The starting design is an antibody Fv modelled against the threonylcarbamoyladenosine tRNA methylthiotransferase MtaB, from a bioreactor metagenome. Every structure and binding effect described here is computed, and none is measured.

Target sequence: MHIFPYSIRPGTPAAELAQIPAAVKEKRAARAATVADEMRKEYLEGCAGQVYPVLFEQAKGTRFSGHAPNYTEVLVPGGEGLHNRVLRTRITGTEGFSLLGELEETP

Starting design: VH: EVKLQQSGAELARPGTSVKLSCKASGYTFSKHGIQWIKQRPGQGLEWIGAVVPIFGLIRFSQKFKGKATLTADKSSSTAYMQLSSLSSEDSAVYFCARGEVLDDGHFLGSLDYWGQGTSVTVSA VL: DIVMTQSQKFMSTSIGDRVSITCKASQNIYNYLAWYQQKPGQSPKLLIYSASSRHTGVPDRFIGSESGTDFTLTISNMQSEDLADYFCQQAIYPNLAFGAGTKLELK

Folding the sequences together gives this model.
Amino acid sequence: MHIFPYSIRPGTPAAELAQIPAAVKEKRAARAATVADEMRKEYLEGCAGQVYPVLFEQAKGTRFSGHAPNYTEVLVPGGEGLHNRVLRTRITGTEGFSLLGELEETP
Amino acid sequence: EVKLQQSGAELARPGTSVKLSCKASGYTFSKHGIQWIKQRPGQGLEWIGAVVPIFGLIRFSQKFKGKATLTADKSSSTAYMQLSSLSSEDSAVYFCARGEVLDDGHFLGSLDYWGQGTSVTVSA
Amino acid sequence: DIVMTQSQKFMSTSIGDRVSITCKASQNIYNYLAWYQQKPGQSPKLLIYSASSRHTGVPDRFIGSESGTDFTLTISNMQSEDLADYFCQQAIYPNLAFGAGTKLELK
């Protein structure tokens, strides 16, 4: 579950915004964000062993980045020539909010 | 029953912005992506982008980066799209649609339920 | 990006006929292909997902099939309510792409 910070309606005058203490809004938002991050990490850890078709987009250091159909970033080692390729990729782990993978197909 | 209820028609002046809404009901809002699609009269379908509320993920077609802003409010089960710097080329019907999830939780990019569409007319 | 090509913009048919609408992907998208029906003034409706699976409530006369990067929607006993526009869509997030559509008309 991903929790957006508590939001103020568009067009709200600054005086109305001042009625809600900034510290209270930040504290509530930080608490919700921590819970959402924990849920997201659990979801990502549960992806290990799955095989997804990944649309590869760009190099990212020594790795190549793409996205799986579940909207998550997938990183593979190396990956020269993967731009705009869809390849089946086995998920081997996580790094932050990204999945780590190894290609099941020769590019 | 899964339903996506879109906000009413918009008449706007060039250079302004409009904000469209898509209220979801009949399912767990945070578990599905909401995608936005543009269709000009007599024309095909163009994907604008998607928001995935459970992950806070937002993706756009390259064509619509800077034109569209997508947000979602889980508490009201509503997705929003703001279109900025409107021109006559933005006059179209805009649909929201839900990404399909199979029984085992596997996401698909197919769009199983669609809103009724919101007509945006930018007067020249 | 992945380009979806529907080579025929219009197709003429008769009630009771078997008609096939084709769609070609610019690269392998596995079975991540959907078909939609759209009637004038209406939202698109999902017919087929995963290349060949019918969405709930879709009549058996709608048949999806694939061969490599070529995808086909077949209507085996065309009915008057089947006169509509038909779009294919690659379902590999994040670059969802639609074909330009095929309009099915009476002869």

Residues are numbered sequentially along each chain. Heavy-chain Gln35 hydrogen-bonds to target Tyr71, while heavy-chain Val52 and Leu57 pack around it. Heavy-chain Phe55 rests on the target's helical Arg40 and Tyr43. The light chain covers target strand residues Pro53, Leu55 and Val86, with light-chain Gln27 and Tyr30 hydrogen-bonding to the target backbone. Each trial mutates the incumbent, the best design so far, and is judged against it.

Q: What does light-chain Y32W, a larger ring in CDR-L1, do?

A: It is predicted to impair binding. Tyr32 lies against target Pro53 and Pro69, whereas the tryptophan variant cannot be placed reliably. The larger ring may fit poorly beside these rigid prolines.

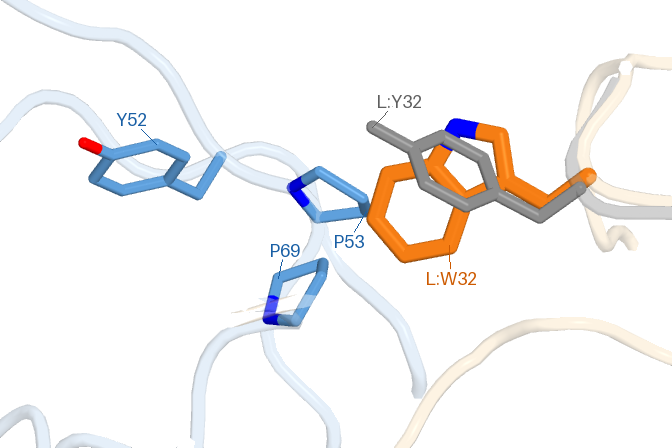
Light-chain Y32W is overlaid on the earlier pose, with the old side chain gray, the new one orange and target Tyr52, Pro53 and Pro69 blue. Dashes in these pictures mark polar contacts in a single prediction; the description keeps to bonds found in a majority of the models.

Q: How does light-chain Y32F, which removes only the hydroxyl, fare?

A: Predicted affinity falls. Phenylalanine could in principle cover the same target prolines, but no dependable pose emerges. The hydroxyl may matter, although the contacts of Tyr32 do not show why.

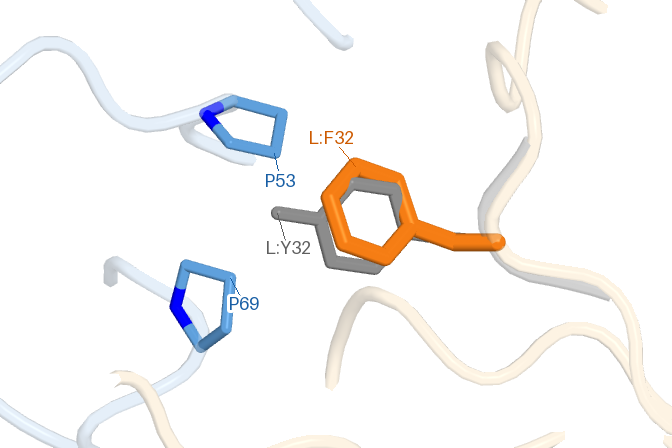
Light-chain Y32F is laid onto the earlier pose beside target Pro53 and Pro69.

Q: What follows from heavy-chain F55Q, which trades a ring for an amide in CDR-H2?

A: The mutation is predicted to impair binding. Phe55 packs against target Arg40 and Tyr43 and makes a backbone hydrogen bond to that arginine. The variant's placement is uncertain, but polar glutamine probably substitutes poorly for a broad, nonpolar face.

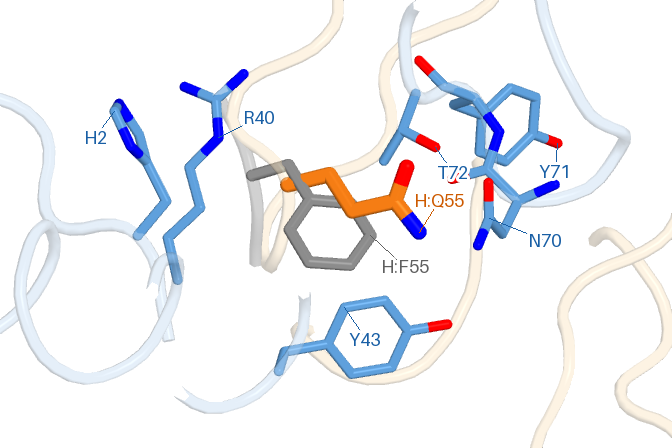
Heavy-chain F55Q appears in the earlier pose near target Arg40, Tyr43 and Tyr71.

Q: What happens when heavy-chain V52A shortens a CDR-H2 side chain?

A: Predicted affinity drops. Val52 touches target Tyr71, and with alanine there is no trustworthy model of the complex. A lone methyl group may be too short to support that ring.

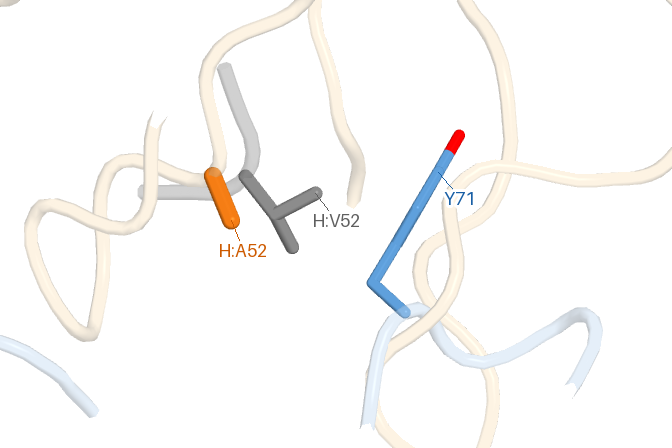
Heavy-chain V52A is superimposed on the earlier pose next to target Tyr71.

Q: How does light-chain I92F, an aromatic replacement in CDR-L3, compare?

A: It is expected to impair binding. Ile92 sits against target Pro53 and Val86, while the variant finds no convincing pose. Both side chains are hydrophobic, so the difficulty is plausibly size or shape.

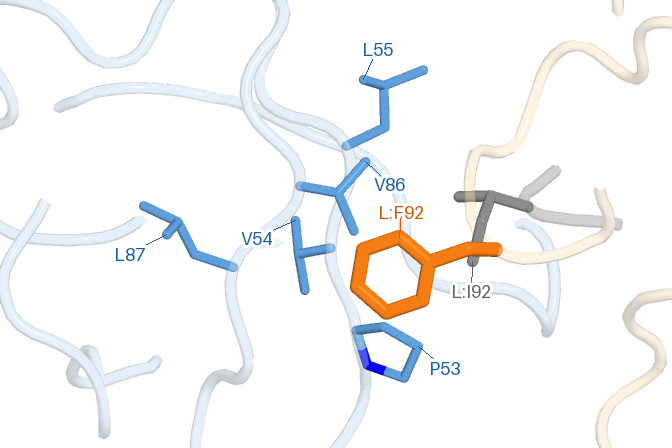
Light-chain I92F is set in the earlier pose among target Pro53, Leu55 and Val86.

Q: What comes of heavy-chain H106W in CDR-H3?

A: Computed affinity falls. His106 leans on target Tyr52, but the tryptophan's contacts cannot be established. It offers more stacking surface, yet may need more room than this loop allows.

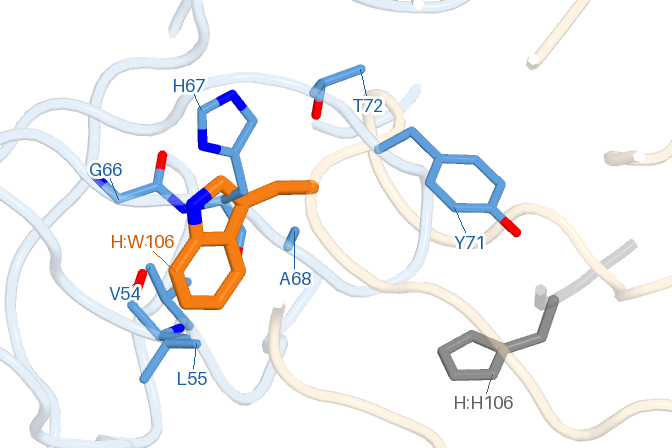
Heavy-chain H106W is overlaid on the earlier pose, with target Leu55, His67 and Tyr71 among the residues drawn.

Q: What if heavy-chain R59F replaces a CDR-H2 charge with a ring?

A: This is predicted to impair binding. Arg59 forms a salt bridge with target Glu57 and both packs against and hydrogen-bonds to target His67. The variant has no reliable pose, and a rigid ring may be unable to follow arginine's long, flexible path.

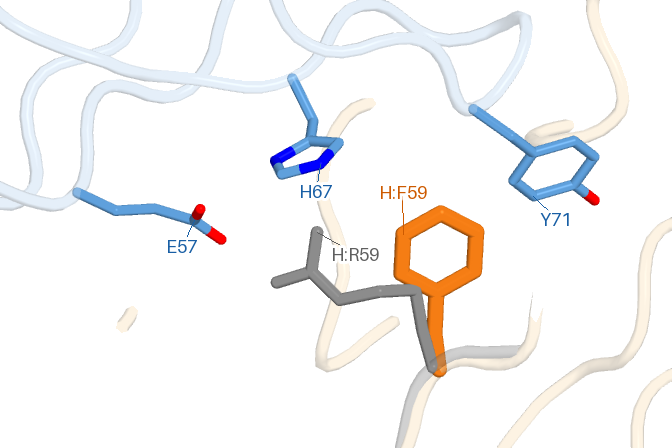
Heavy-chain R59F is placed in the earlier pose with target Glu57, His67 and Tyr71.

Q: What does light-chain Y93V, a smaller side chain in CDR-L3, do?

A: Predicted affinity rises, and this variant becomes the incumbent. Valine keeps tyrosine's packing against target Pro69 and Tyr71. Meanwhile, heavy-chain Arg59 gives up its hydrogen bond to target His67 and settles against target Tyr71. Less bulk may let neighbouring residues fit this target loop better.

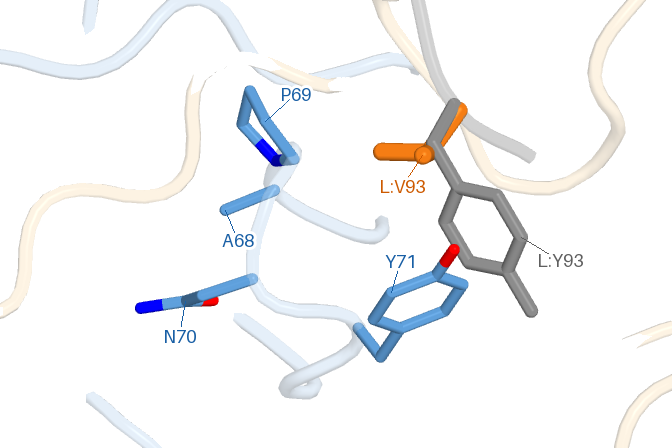
Light-chain Y93V is shown beside target Ala68, Pro69, Asn70 and Tyr71.

Q: How does heavy-chain R59N, which puts a short amide in CDR-H2, fare?

A: It is predicted to impair binding. Asparagine still touches target Tyr71, as arginine does in the incumbent, but the pose shifts. Light-chain Tyr30 loses its packing on target Pro53 and its hydrogen bond to the target Arg88 backbone. New contacts, including light-chain Val93 against target Leu55, apparently do not compensate.

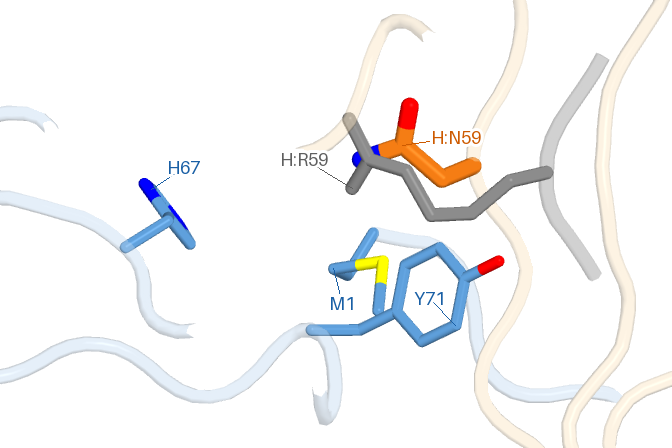
Heavy-chain R59N is drawn with target Met1, His67 and Tyr71.

Q: What happens when light-chain I92R brings a charge into CDR-L3?

A: Predicted affinity falls sharply. Isoleucine's fit against target Pro53 and Val86 gives way to a complex that cannot be modelled with confidence. Burying a charge on that nonpolar patch is probably costly, and together with I92F this suggests a preference for a compact aliphatic residue.

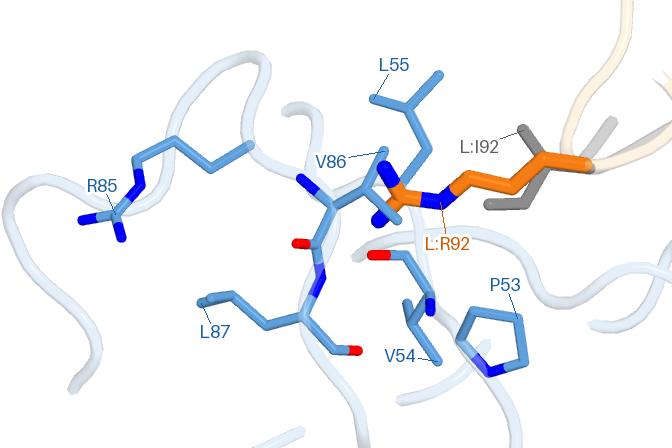
Light-chain I92R is laid onto the earlier pose near target Pro53, Leu55 and Val86.

Q: What is the effect of heavy-chain G99E, which adds an acidic side chain to CDR-H3?

A: It is predicted to improve binding and joins light-chain Y93V in the incumbent. Glycine has no lasting contact with the target, whereas glutamate packs against target Tyr71 and hydrogen-bonds to it. Heavy-chain Phe107 also trades target Tyr43 for Tyr71. A carboxylate is a good acceptor for a tyrosine hydroxyl, which may explain the gain.

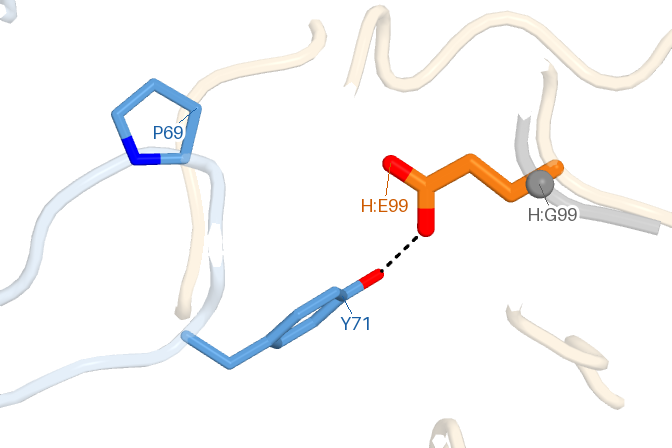
Heavy-chain G99E appears alongside target Pro69 and Tyr71.

Q: What about heavy-chain F107L, from aromatic to aliphatic in CDR-H3?

A: Modelled affinity falls steeply. Leucine meets target Asn70 and Tyr71 as phenylalanine does, but heavy-chain Gly105 loses its backbone hydrogen bond to target Tyr43. The ring may help shape the loop, though the contacts alone do not explain so large a loss.

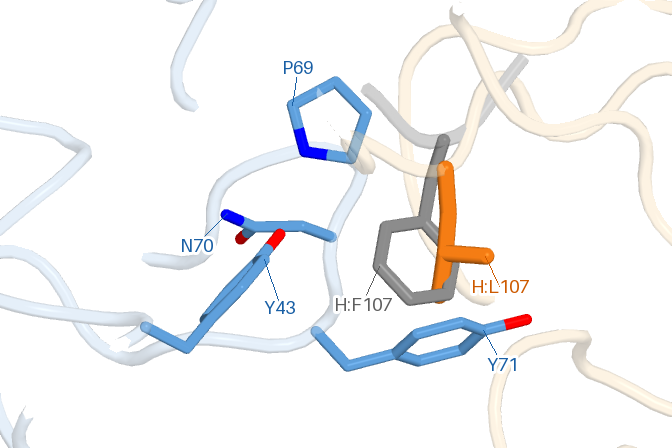
Heavy-chain F107L is shown with target Tyr43, Pro69, Asn70 and Tyr71.

Q: What happens when heavy-chain V52L lengthens a CDR-H2 side chain?

A: Predicted affinity rises, so the mutation is carried forward. Leucine keeps valine's contact with target Tyr71, and heavy-chain Arg59 regains its hydrogen bond and packing with target His67. Some contacts lapse, including heavy-chain Gly105 with target Tyr43 and heavy-chain His106 with target Tyr52. Read alongside V52A, the result suggests that fuller packing beside target Tyr71 helps.

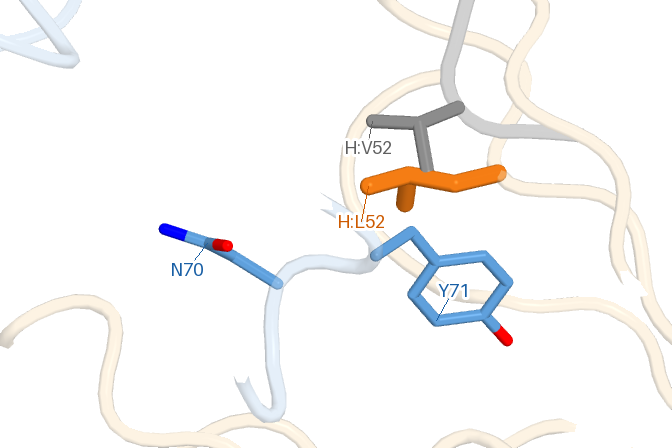
Heavy-chain V52L is pictured next to target Asn70 and Tyr71.

Q: How does heavy-chain V51P, one position earlier in CDR-H2, compare?

A: It is predicted to impair binding severely. Valine only grazes target Tyr71, and proline makes no persistent contact. The pose shifts, adding some contacts but parting heavy-chain Ala50 from target Tyr71 and heavy-chain Arg59 from target His67. Proline restricts the backbone and lacks an amide hydrogen, so it may distort the segment that presents these residues.

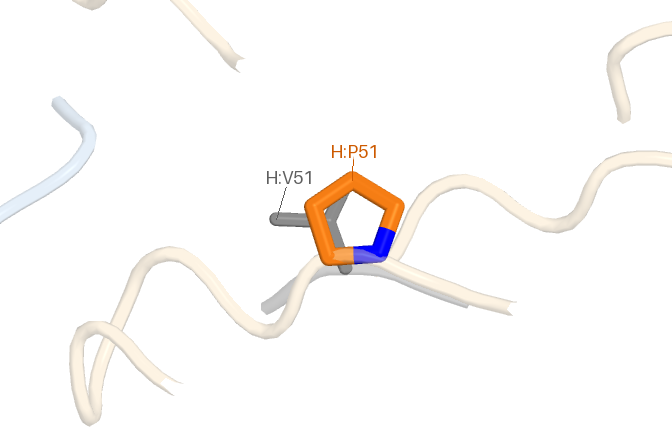
Heavy-chain V51P is shown with the old binder laid onto the new pose and no target residue close enough to draw.

Q: What does heavy-chain R59M, a long but neutral replacement in CDR-H2, do?

A: Predicted affinity is essentially unchanged, and the incumbent stays. Arginine's salt bridge to target Glu57 and hydrogen bond to target His67 disappear, while methionine packs against target His67 and Tyr71. Given R59F and R59N, tried on earlier incumbents, length and flexibility seem to matter more than charge.

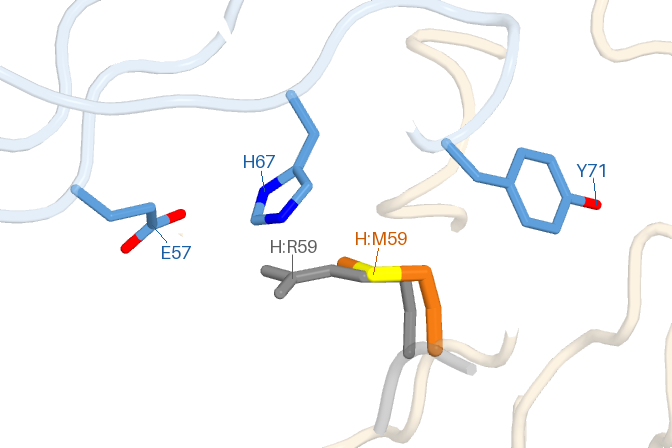
Heavy-chain R59M is drawn among target Glu57, His67 and Tyr71.

Q: What if heavy-chain E99D shortens the acidic side chain in CDR-H3?

A: Computed affinity holds about level, so the incumbent keeps glutamate. Aspartate also hydrogen-bonds to target Tyr71, suggesting that the carboxylate matters more than its exact reach.

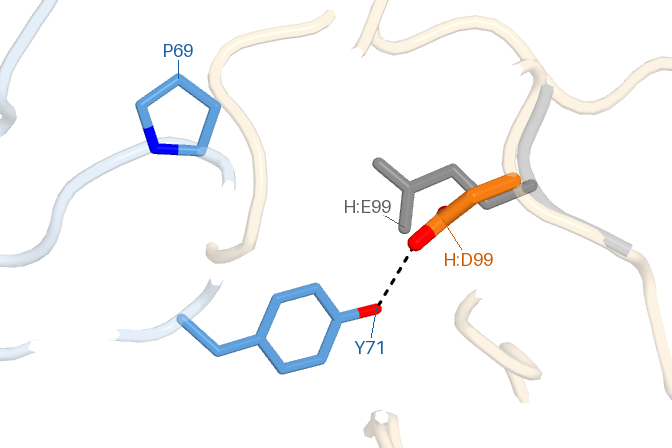
Heavy-chain E99D appears beside target Pro69 and Tyr71.

Q: What follows when heavy-chain D104T removes a charge further along CDR-H3?

A: Predicted binding stays about the same, and the incumbent is retained. Aspartate has no stable target contact, and threonine merely brushes target Met1, so this position probably contributes little to the interface.

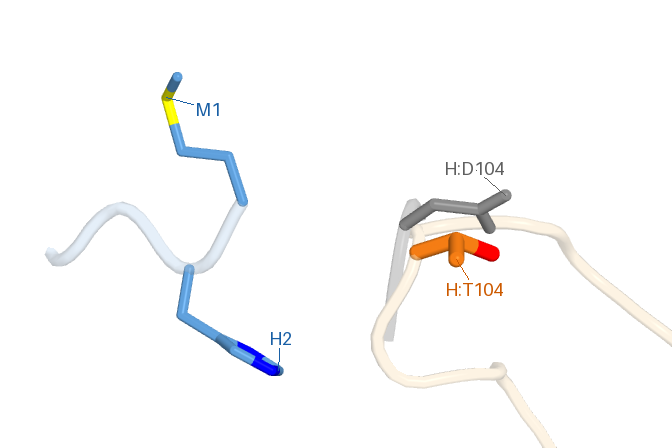
Heavy-chain D104T is shown near target Met1 and His2.

The best design overall carries light-chain Y93V with heavy-chain G99E and V52L. Its predicted binding is far better than that of the starting design, and its interface is modelled with confidence.

Final design: VH: EVKLQQSGAELARPGTSVKLSCKASGYTFSKHGIQWIKQRPGQGLEWIGAVLPIFGLIRFSQKFKGKATLTADKSSSTAYMQLSSLSSEDSAVYFCAREEVLDDGHFLGSLDYWGQGTSVTVSA VL: DIVMTQSQKFMSTSIGDRVSITCKASQNIYNYLAWYQQKPGQSPKLLIYSASSRHTGVPDRFIGSESGTDFTLTISNMQSEDLADYFCQQAIVPNLAFGAGTKLELK

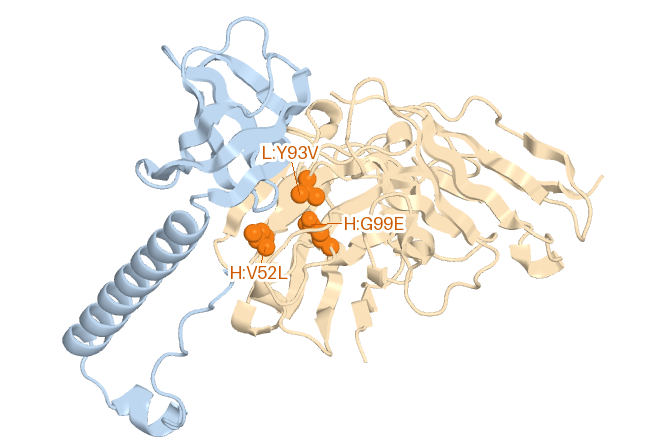
The whole final complex is shown with the target pale blue, the binder pale orange and the side chains that differ from the start as orange spheres.

The predictions favor a binder that encloses target Tyr71. Heavy-chain Gln35 and an acidic residue at heavy-chain position 99 supply hydrogen bonds, while heavy-chain Ala50, Leu52 and Leu57 and light-chain Pro94 supply nonpolar packing. Aromatic rings are preferred at heavy-chain position 55, against target Arg40 and Tyr43, and position 107, against target Pro69 and Asn70. Heavy-chain position 59 suits a long, flexible residue that reaches target His67, either arginine or methionine.

On the light chain, the models favor compact aliphatic residues: Ile92 over target Pro53 and Val86, and Val93 against target Pro69. Light-chain Tyr32 fares better than either aromatic alternative tried. Light-chain Gln27 and Tyr30 keep their hydrogen bonds to the target backbone, although no trial mutates them.

The predictions argue most strongly against arginine at light-chain position 92, proline at heavy-chain position 51 and trading the ring of heavy-chain Phe107 for leucine. They also discourage adding bulk indiscriminately, since none of the tryptophans or phenylalanines introduced helps, whereas modest additions beside target Tyr71 do.